# Fitting an antibody to a four-helix bundle

A helical surface that mixes hydrocarbon with charge poses a double problem: a binder must cover the nonpolar side chains without stranding the polar groups among them. The site studied here, on a four-helix bundle protein from the Parcubacteria group, set leucine, methionine, valine and aromatic residues beside lysines and a glutamate.

Target sequence: MRRYSLGVKIDSLFADIIELISMAQFSAKEERPQTLARAITKNDCLKSMLYVLFELKGIEEKHFLELAQKIEEIGRILYGWKNQAGKPFDFTQGKQNRPKSE

Starting antibody Fv: VH: QVQLVQSGAEVKKPGASVKVSCRASGYTIDSDGISWVRQAPGQGLEWMGWIWPGVEIADYSQKLQGRVTMTTDTSTNTVYMELRTLQSDDTAVYYCARLNLLFTGSGFYLGMDVWGQGTTVTVSS VL: DVVMTQSPLSLPVTLGQPASISCRSSQSVVSRFGNTRLNWFQQGPGQSPRRLIYKASNRSSGVPDRFSGSGSGTDFTLKISRVEAEDVGVYYCMQDVQSPFTFGGGTKVEIK

This is the structural model for those sequences.
Amino acid sequence: MRRYSLGVKIDSLFADIIELISMAQFSAKEERPQTLARAITKNDCLKSMLYVLFELKGIEEKHFLELAQKIEEIGRILYGWKNQAGKPFDFTQGKQNRPKSE
Amino acid sequence: QVQLVQSGAEVKKPGASVKVSCRASGYTIDSDGISWVRQAPGQGLEWMGWIWPGVEIADYSQKLQGRVTMTTDTSTNTVYMELRTLQSDDTAVYYCARLNLLFTGSGFYLGMDVWGQGTTVTVSS
Amino acid sequence: DVVMTQSPLSLPVTLGQPASISCRSSQSVVSRFGNTRLNWFQQGPGQSPRRLIYKASNRSSGVPDRFSGSGSGTDFTLKISRVEAEDVGVYYCMQDVQSPFTFGGGTKVEIK
């Protein structure tokens, strides 16, 4: 019972993150940073819970590894989007060239 | 400063229920877990379970499974522990403790770092 | 369940002298991430427990240098290099490597 309830809750949180990613992909430029921030928060929360469950032997290793890989990939995508959305790309201006972040 | 403040002492009859509150200040309960530990008079410490309020996932000790429920109220930054079908051997001081989770540059740690002041529950016939 | 066994149960000490408390677990307390999930708590008379040591040997913030933890696997030790009057109370080891979390029976430290 408890393990089933935990698994359903984890899957629900994961589905929420996927929905937020989809919303960010189709949102207006002005709203995208806010939607990305919400997705990052949920992904960080899910990551934290997954690590706690694994550390305390509350989740099977195979399942942990599968979810951890997905959560880390999602995190890299979300942080990459946030950084790109928040920083202008300036390849041509006469002061100093800024590093590319894309 | 991080503090956990618990509700006041309770006297109950066998068969009743008790609901102890644990209000956090200095951090938001969404970010960490809360563990509950009890101590019978003159005895050692016994873990009851934990809850992760941000997702309301809980794990209860098997000894208490079916009698204990932990819930949250994020609007008041409070966790509740309810123990049902009380018996005389449930007489104890009940503590909440934060399960602090911190990610450092090279890893993370998790542990009960801050404790509430305790709530005395007396079950007498 | 992981059984935690402490010794001694009572430890009268002279001020300024060292004290040593032993804790043994019935099985390994090393987590899946490789963390040694062994903790030490201090409970003064009439007080809530306070964490002293986590991960077997790491002092919590605000804990004096005279407290040190050591050990690995199933055998652990808490040492107080020079006992002070404020160190009286009951000391508990605890594993949180798996549910249920379990405490040792406690060691009462008192000044003789």
């Amino acid at each position: 019972m408890r393990r089933y309830s935990l698994g359903v809750k984890i899957d629900s949180l994961f589905a929420d993150i996927i929905e937020l990613i989809s919303m960010a992909q189709f949102s207006a430029k002005e709203e995208r940073p806010q939607t990305l921030a919400r997705a990052i928060t949920k992904n960080d929360c899910l990551k934290s819970m997954l690590y706690v469950l694994f550390e305390l032997k509350g989740i099977e290793e195979k399942h942990f590894l599968e979810l951890a890989q997905k959560i880390e990939e999602i995190g890299r995508i979300l942080y990459g989007w946030k950084n790109q959305a928040g920083k202008p790309f300036d390849f041509t201006q006469g002061k100093q060239n800024r590093p590319k972040s894309e | 400063q991080v503090q956990l403040v618990q509700s006041g002492a309770e006297v109950k009859k066998p068969g009743a229920s008790v609901k102890v509150s644990c209000r956090a200040s200095g951090y938001t309960i969404d970010s960490d877990g809360i563990s509950w530990v009890r101590q019978a008079p003159g005895q050692g410490l016994e873990w009851m379970g934990w809850i992760w309020p941000g997702v309301e996932i809980a794990d209860y000790s098997q000894k208490l499974q079916g009698r204990v429920t932990m819930t949250t109220d994020t609007s008041t930054n409070t966790v509740y522990m309810e123990l049902r079908t009380l018996q005389s051997d449930d007489t104890a001081v009940y503590y909440c403790a934060r399960l602090n989770l911190l990610f450092t540059g090279s890893g993370f740690y998790l542990g009960m770092d801050v404790w509430g002041q305790g709530t005395t529950v007396t079950v007498s016939s | 369940d992981v059984v935690m066994t402490q010794s001694p149960l009572s430890l009268p000490v002279t001020l300024g002298q060292p004290a040593s408390i032993s804790c043994r677990s019935s099985q390994s307390v090393v987590s899946r991430f490789g963390n040694t999930r062994l903790n030490w708590f201090q409970q003064g008379p009439g007080q809530s427990p306070r964490r002293l040591i986590y991960k077997a040997s790491n002092r919590s913030s605000g804990v004096p240098d005279r407290f040190s933890g050591s050990g690995s696997g199933t055998d652990f030790t808490l040492k107080i290099s020079r006992v002070e009057a404020e160190d009286v109370g009951v000391y508990y080891c605890m594993q949180d490597v798996q549910s249920p979390f379990t405490f040792g029976g406690g060691t009462k430290v008192e000044i003789k």

Heavy- and light-chain residues carry the prefixes H: and L:, target residues carry none, and numbering runs sequentially along each chain. All structures and outcomes came from computation, and none was measured experimentally.

At the start, CDR-H2 lay against L6, K9, L13 and M49, CDR-H3 covered Y51, V52 and L56, and CDR-L1 surrounded E55. Each trial altered the working design, meaning the best so far, and was compared with it.

## Trial 1

H:G54M replaced a CDR-H2 glycine that had no stable target contact, and L:S99L a CDR-L3 serine that only grazed L56. Predicted binding was improved, and both substitutions were kept.

H:M54 reached T41, K42 and C45, while L:L99 settled against L56, although neighbouring CDR-H2 residues lost contact with M49 and V52. Added nonpolar coverage probably helped, but neither substitution could be credited separately.

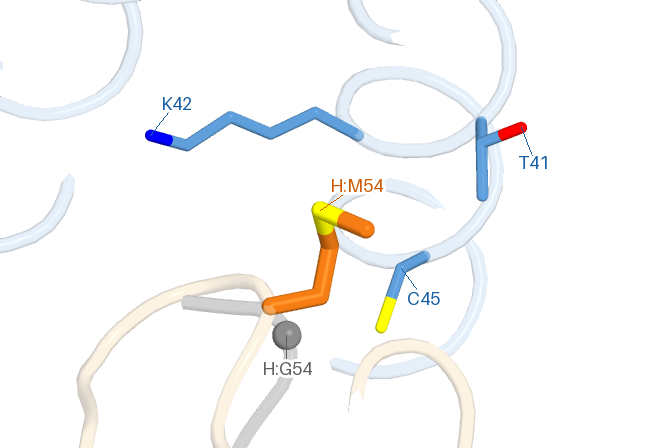
H:G54M near T41, K42 and C45, with the old binder overlaid on the new pose; the old residue is gray, the new one orange and the target blue. Here and below, any dashes link polar atoms that lie close in one sampled model; some don't hold up in repeat predictions, and the text doesn't count them.

## Trial 2

L:R32N shortened a CDR-L1 arginine that touched F54 and E55 and hydrogen-bonded to the F54 backbone. The variant came out far ahead in the prediction and became the working design.

The asparagine bonded to the backbones of both F54 and I59 and rested against F54 and K57. The antibody also repositioned, bringing H:W52 onto V52 and H:M54 onto M49. A compact, neutral amide may have satisfied the backbone without placing positive charge near K57.

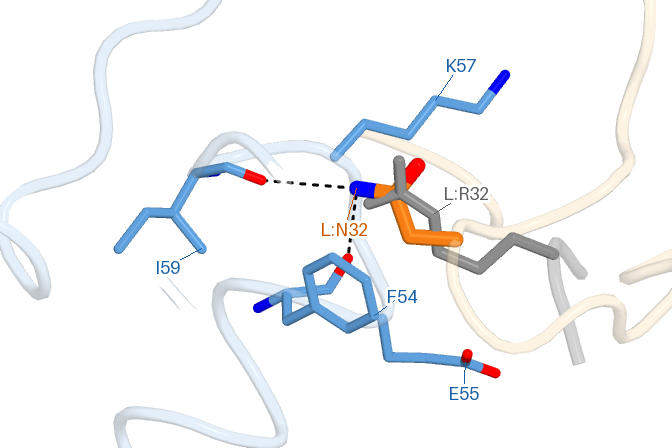
L:R32N with F54, E55, K57 and I59.

## Trial 3

H:D59Y changed a CDR-H2 aspartate that touched Y4 and hydrogen-bonded to the side chain and backbone of S5. H:F108G removed a CDR-H3 ring lying against Y51, V52 and E55. Predicted binding was reduced, and the pair was dropped.

In an altered pose, H:Y59 contacted R2 instead, and H:G108 scarcely reached E55. Lost hydrogen bonds, lost aromatic packing or both could have been responsible.

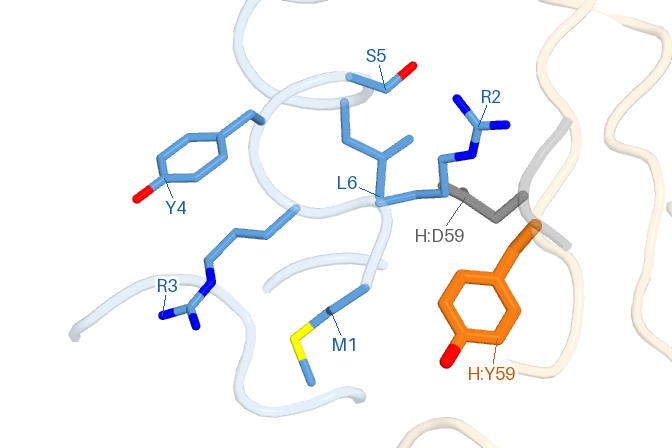
H:D59Y with the target segment M1 to L6.

## Trial 4

H:I57D put a carboxylate where a CDR-H2 isoleucine had touched S5, L6 and K9, while H:L101M replaced a CDR-H3 leucine resting on V52. Together they improved predicted binding and were carried forward.

H:D57 retained those neighbours and added hydrogen bonds to S5 and the L6 backbone. H:M101 lay against S48, and H:W50 picked up V52. Aspartate is well suited to accepting hydrogen bonds near the start of a helix, which may explain the gain, though its share was not isolated.

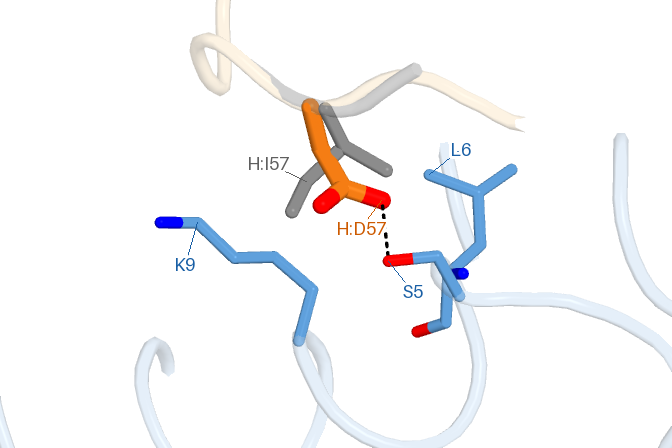
H:I57D with S5, L6 and K9.

## Trial 5

H:D59E lengthened the aspartate that now touched Y4 and S5 and bonded to the S5 backbone. Predicted binding was essentially unchanged, so the aspartate stayed.

Glutamate preserved the backbone bond and added a salt bridge to R2. Exposed ion pairs often contribute little, because water already solvates both partners well.

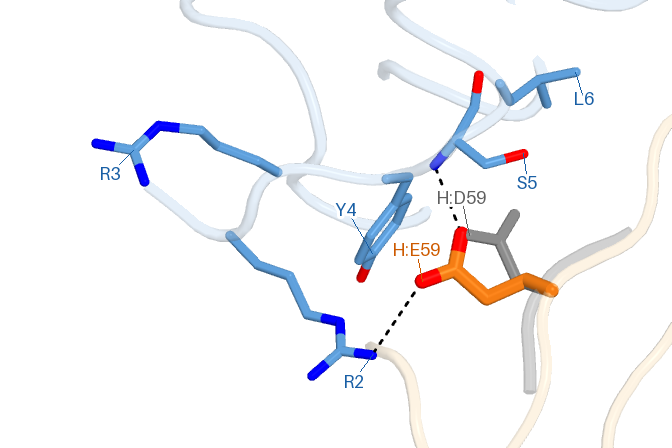
H:D59E with the target segment R2 to L6.

## Trial 6

H:L102K introduced a charge at a CDR-H3 position with no persistent target contact. The prediction stayed about level, and the substitution was not adopted.

The lysine found no lasting partner either, suggesting that this side chain lay outside the interface.

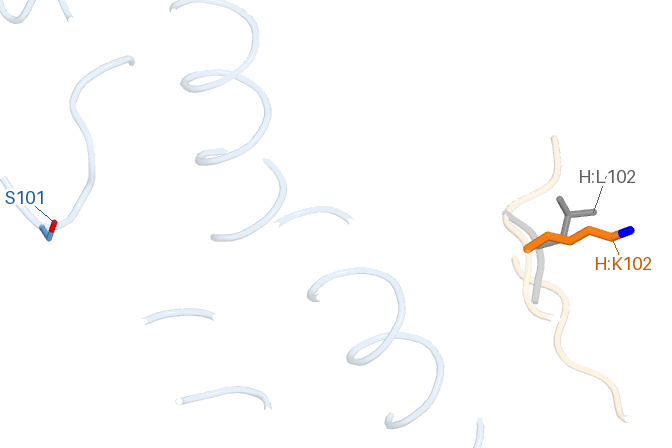
H:L102K with target residue S101.

## Trial 7

H:V55F enlarged a CDR-H2 valine that touched K9, L13 and M49 and hydrogen-bonded to K9 through its backbone. This variant came out behind in the prediction and was discarded.

The ring contacted L6, C45, S48 and M49, but the K9 bond disappeared, and both H:W52 and H:M54 lost M49. The extra bulk apparently displaced neighbours that had already fitted well.

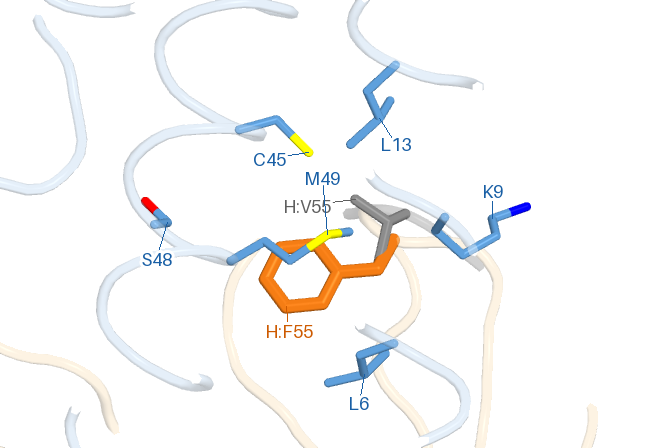
H:V55F with L6, K9, L13, C45, S48 and M49.

## Trial 8

H:F108Y added a hydroxyl to the ring covering Y51, V52 and E55, and L:S31E replaced a CDR-L1 serine hydrogen-bonded to E55. Predicted binding was greatly reduced, and neither was retained.

L:E31 brought its negative charge close to E55, while H:Y108 only brushed S48 and Y51. The antibody moved, and H:D57 lost its hold on S5. Charge repulsion was a plausible cause, but the tyrosine may also have contributed.

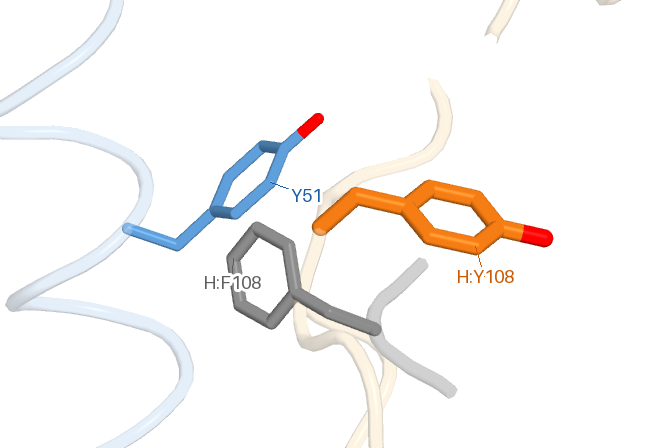
H:F108Y near Y51, with the old binder overlaid on the new pose.

## Trial 9

H:D59E again extended the aspartate beside Y4 and S5, this time with H:L110E, which replaced a CDR-H3 leucine touching L56. The pair fell behind in the prediction and was set aside.

H:E59 again paired with R2, whereas H:E110 made no stable contact, and H:W50 and H:F108 both lost V52. Because H:D59E alone had been neutral, the likely fault was putting a carboxylate at the nonpolar patch around L56.

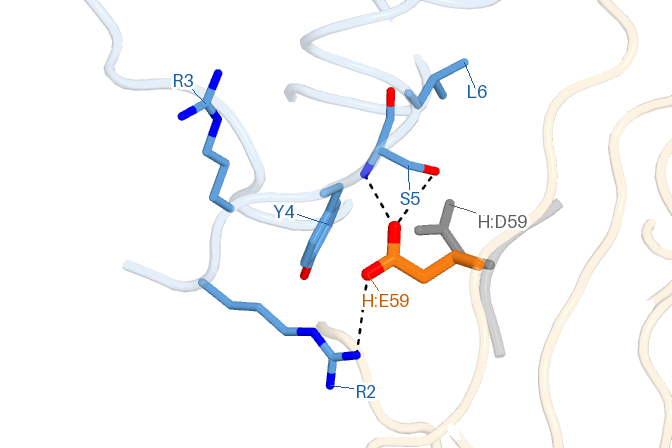
H:D59E with R2, R3, Y4, S5 and L6.

## Trial 10

L:P100L replaced a CDR-L3 proline that had no regular contact with the target. Predicted binding hardly moved, and the proline remained.

The leucine merely skimmed R2, and H:W50 gained contact with Y4. The new side chain probably buried too little surface to matter.

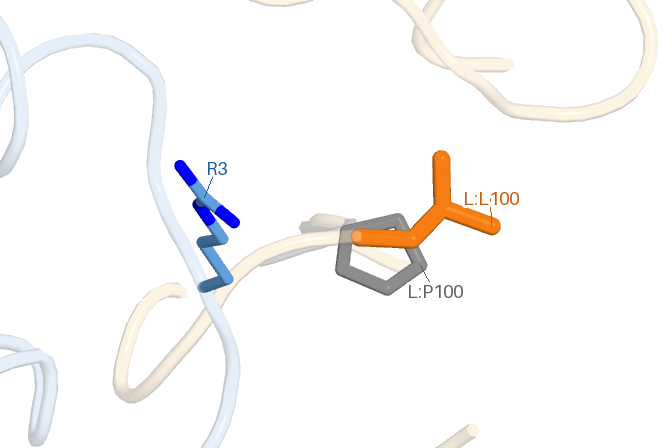
L:P100L with R3.

## Trial 11

H:S31G removed a CDR-H1 serine side chain that made no sustained target contact. With predicted binding effectively unchanged, the working design stood.

Glycine made no contact either, consistent with a position that contributed little to recognition.

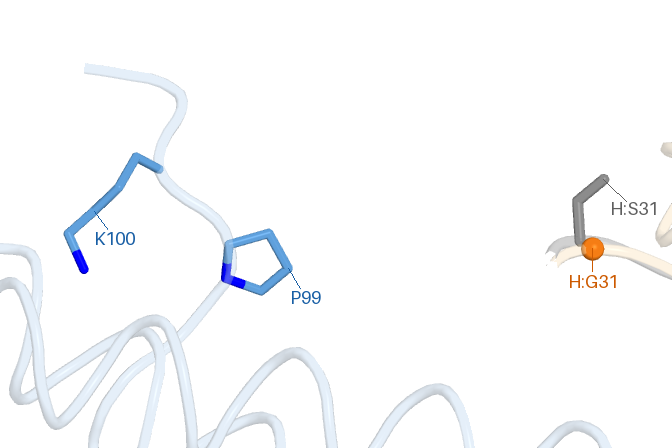
H:S31G with target residues P99 and K100.

## Trial 12

H:L99F and H:M101F placed two rings in CDR-H3, where the leucine had no stable target contact and the methionine touched S48. The result was reduced predicted binding, and both were rejected.

H:F99 remained out of contact. H:F101 reached V52, but H:F103 lost S48 and H:M54 lost M49. The rings may have crowded the loop, although their separate effects were unresolved.

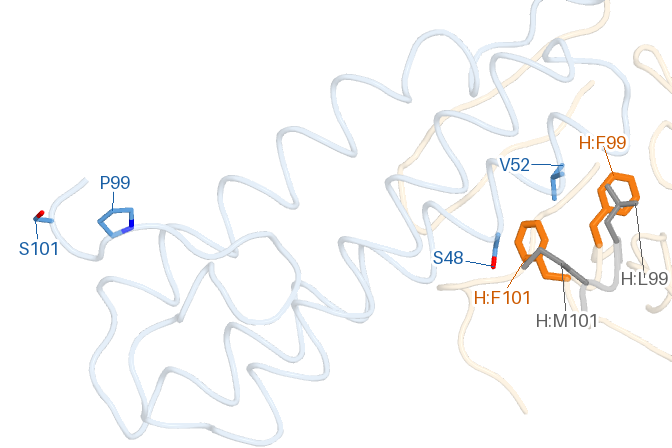
H:M101F and H:L99F with target residues S48, V52, P99 and S101.

## Trial 13

L:S28G and L:S31A trimmed two CDR-L1 serines, the first just reaching K57 and the second hydrogen-bonded to E55. The variant came out about even in the prediction and was not kept.

L:G28 stayed marginal. L:A31 still touched E55 without the hydroxyl bond, while the backbones of L:N32 and L:F33 formed new bonds to E55. These may have compensated, making the serine hydroxyl dispensable.

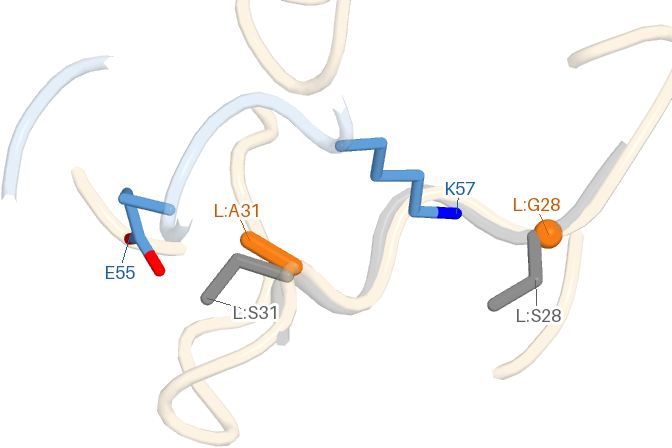
L:S31A and L:S28G with E55 and K57.

## Trial 14

H:F108Y again altered the ring against Y51, V52 and E55. It was paired with L:N32Y, replacing the asparagine that touched F54 and K57 and bonded to the F54 backbone. The combination came out far behind in the prediction and was abandoned.

H:Y108 bonded to E55 but left Y51 and V52, and L:Y32 kept only its packing against F54. The antibody shifted so that H:D57 left S5 and, with H:D59, formed salt bridges to K57. These new polar contacts evidently did not repay the disrupted fit, for which either tyrosine could have been responsible.

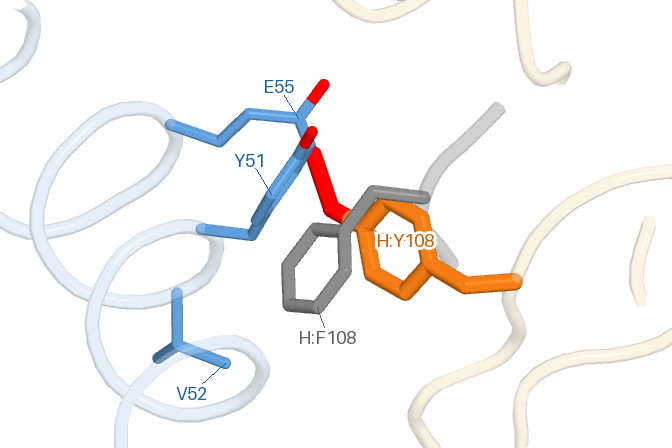
H:F108Y with Y51, V52 and E55.

## Trial 15

L:L99E replaced the CDR-L3 leucine that by now rested against Y4 and bonded to it through its backbone. Predicted binding was sharply reduced, so the leucine was retained.

Glutamate still touched Y4, but the backbone bond vanished, as did the contacts of H:L110 with L56 and H:F103 with K47. An unpaired charge here probably cost solvation energy and loosened packing elsewhere.

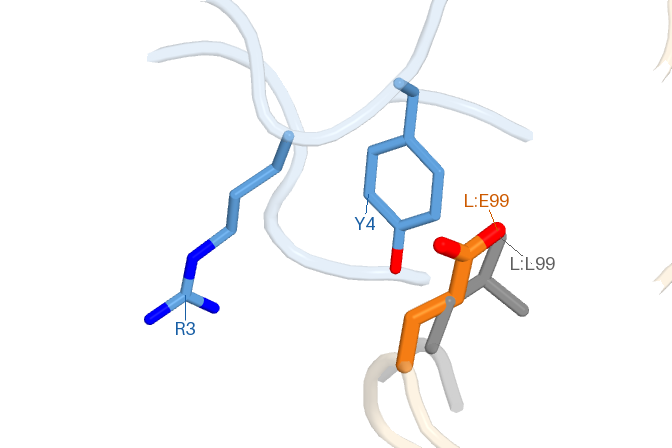
L:L99E with R3 and Y4.

## The resulting design

The best design was that of trial 4, carrying H:G54M, H:I57D, H:L101M, L:R32N and L:S99L. Its predicted binding was much improved over the start, and its interface was modelled with confidence.

Final sequences: VH: QVQLVQSGAEVKKPGASVKVSCRASGYTIDSDGISWVRQAPGQGLEWMGWIWPMVEDADYSQKLQGRVTMTTDTSTNTVYMELRTLQSDDTAVYYCARLNMLFTGSGFYLGMDVWGQGTTVTVSS VL: DVVMTQSPLSLPVTLGQPASISCRSSQSVVSNFGNTRLNWFQQGPGQSPRRLIYKASNRSSGVPDRFSGSGSGTDFTLKISRVEAEDVGVYYCMQDVQLPFTFGGGTKVEIK

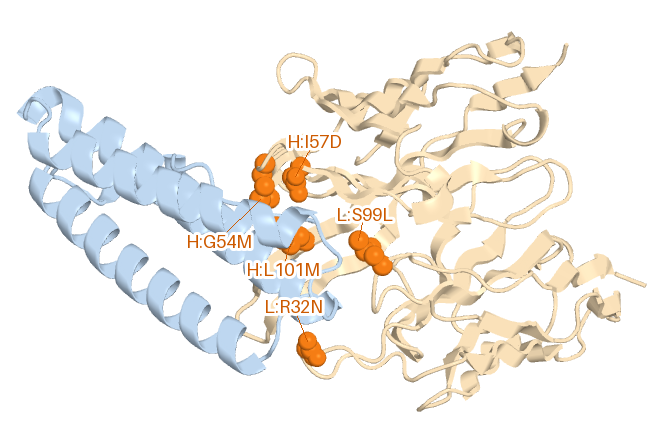
The final complex, with the target pale blue, the binder pale orange and side chains differing from the start shown as orange spheres.

## What this target wants from a binder

The predictions favored nonpolar coverage of the helical face: H:W50, H:W52 and H:M54 across M49, V52 and their neighbours, a compact H:V55 beside K9 and L13, and phenylalanines at H:103, H:108 and L:33 around Y51. Leucines suited H:110 against L56 and L:99 against Y4.

At the margins, they favored short hydrogen-bonding side chains, most clearly L:N32 at the F54 backbone, along with H:D57 at S5 and L6. H:59 accepted either acidic residue. E55 was met by a salt bridge from L:R37 and a hydrogen bond from L:N35, while L:31 tolerated serine or alanine.

The predictions disfavored a bulky ring at H:55 and carboxylates at L:99 and, probably, H:110. Combined substitutions gave less certain warnings against negative charge beside E55, extra rings in CDR-H3 and replacing H:F108. Overall, they favored preserving the close nonpolar fit and adding polar groups only where a partner lay within easy reach.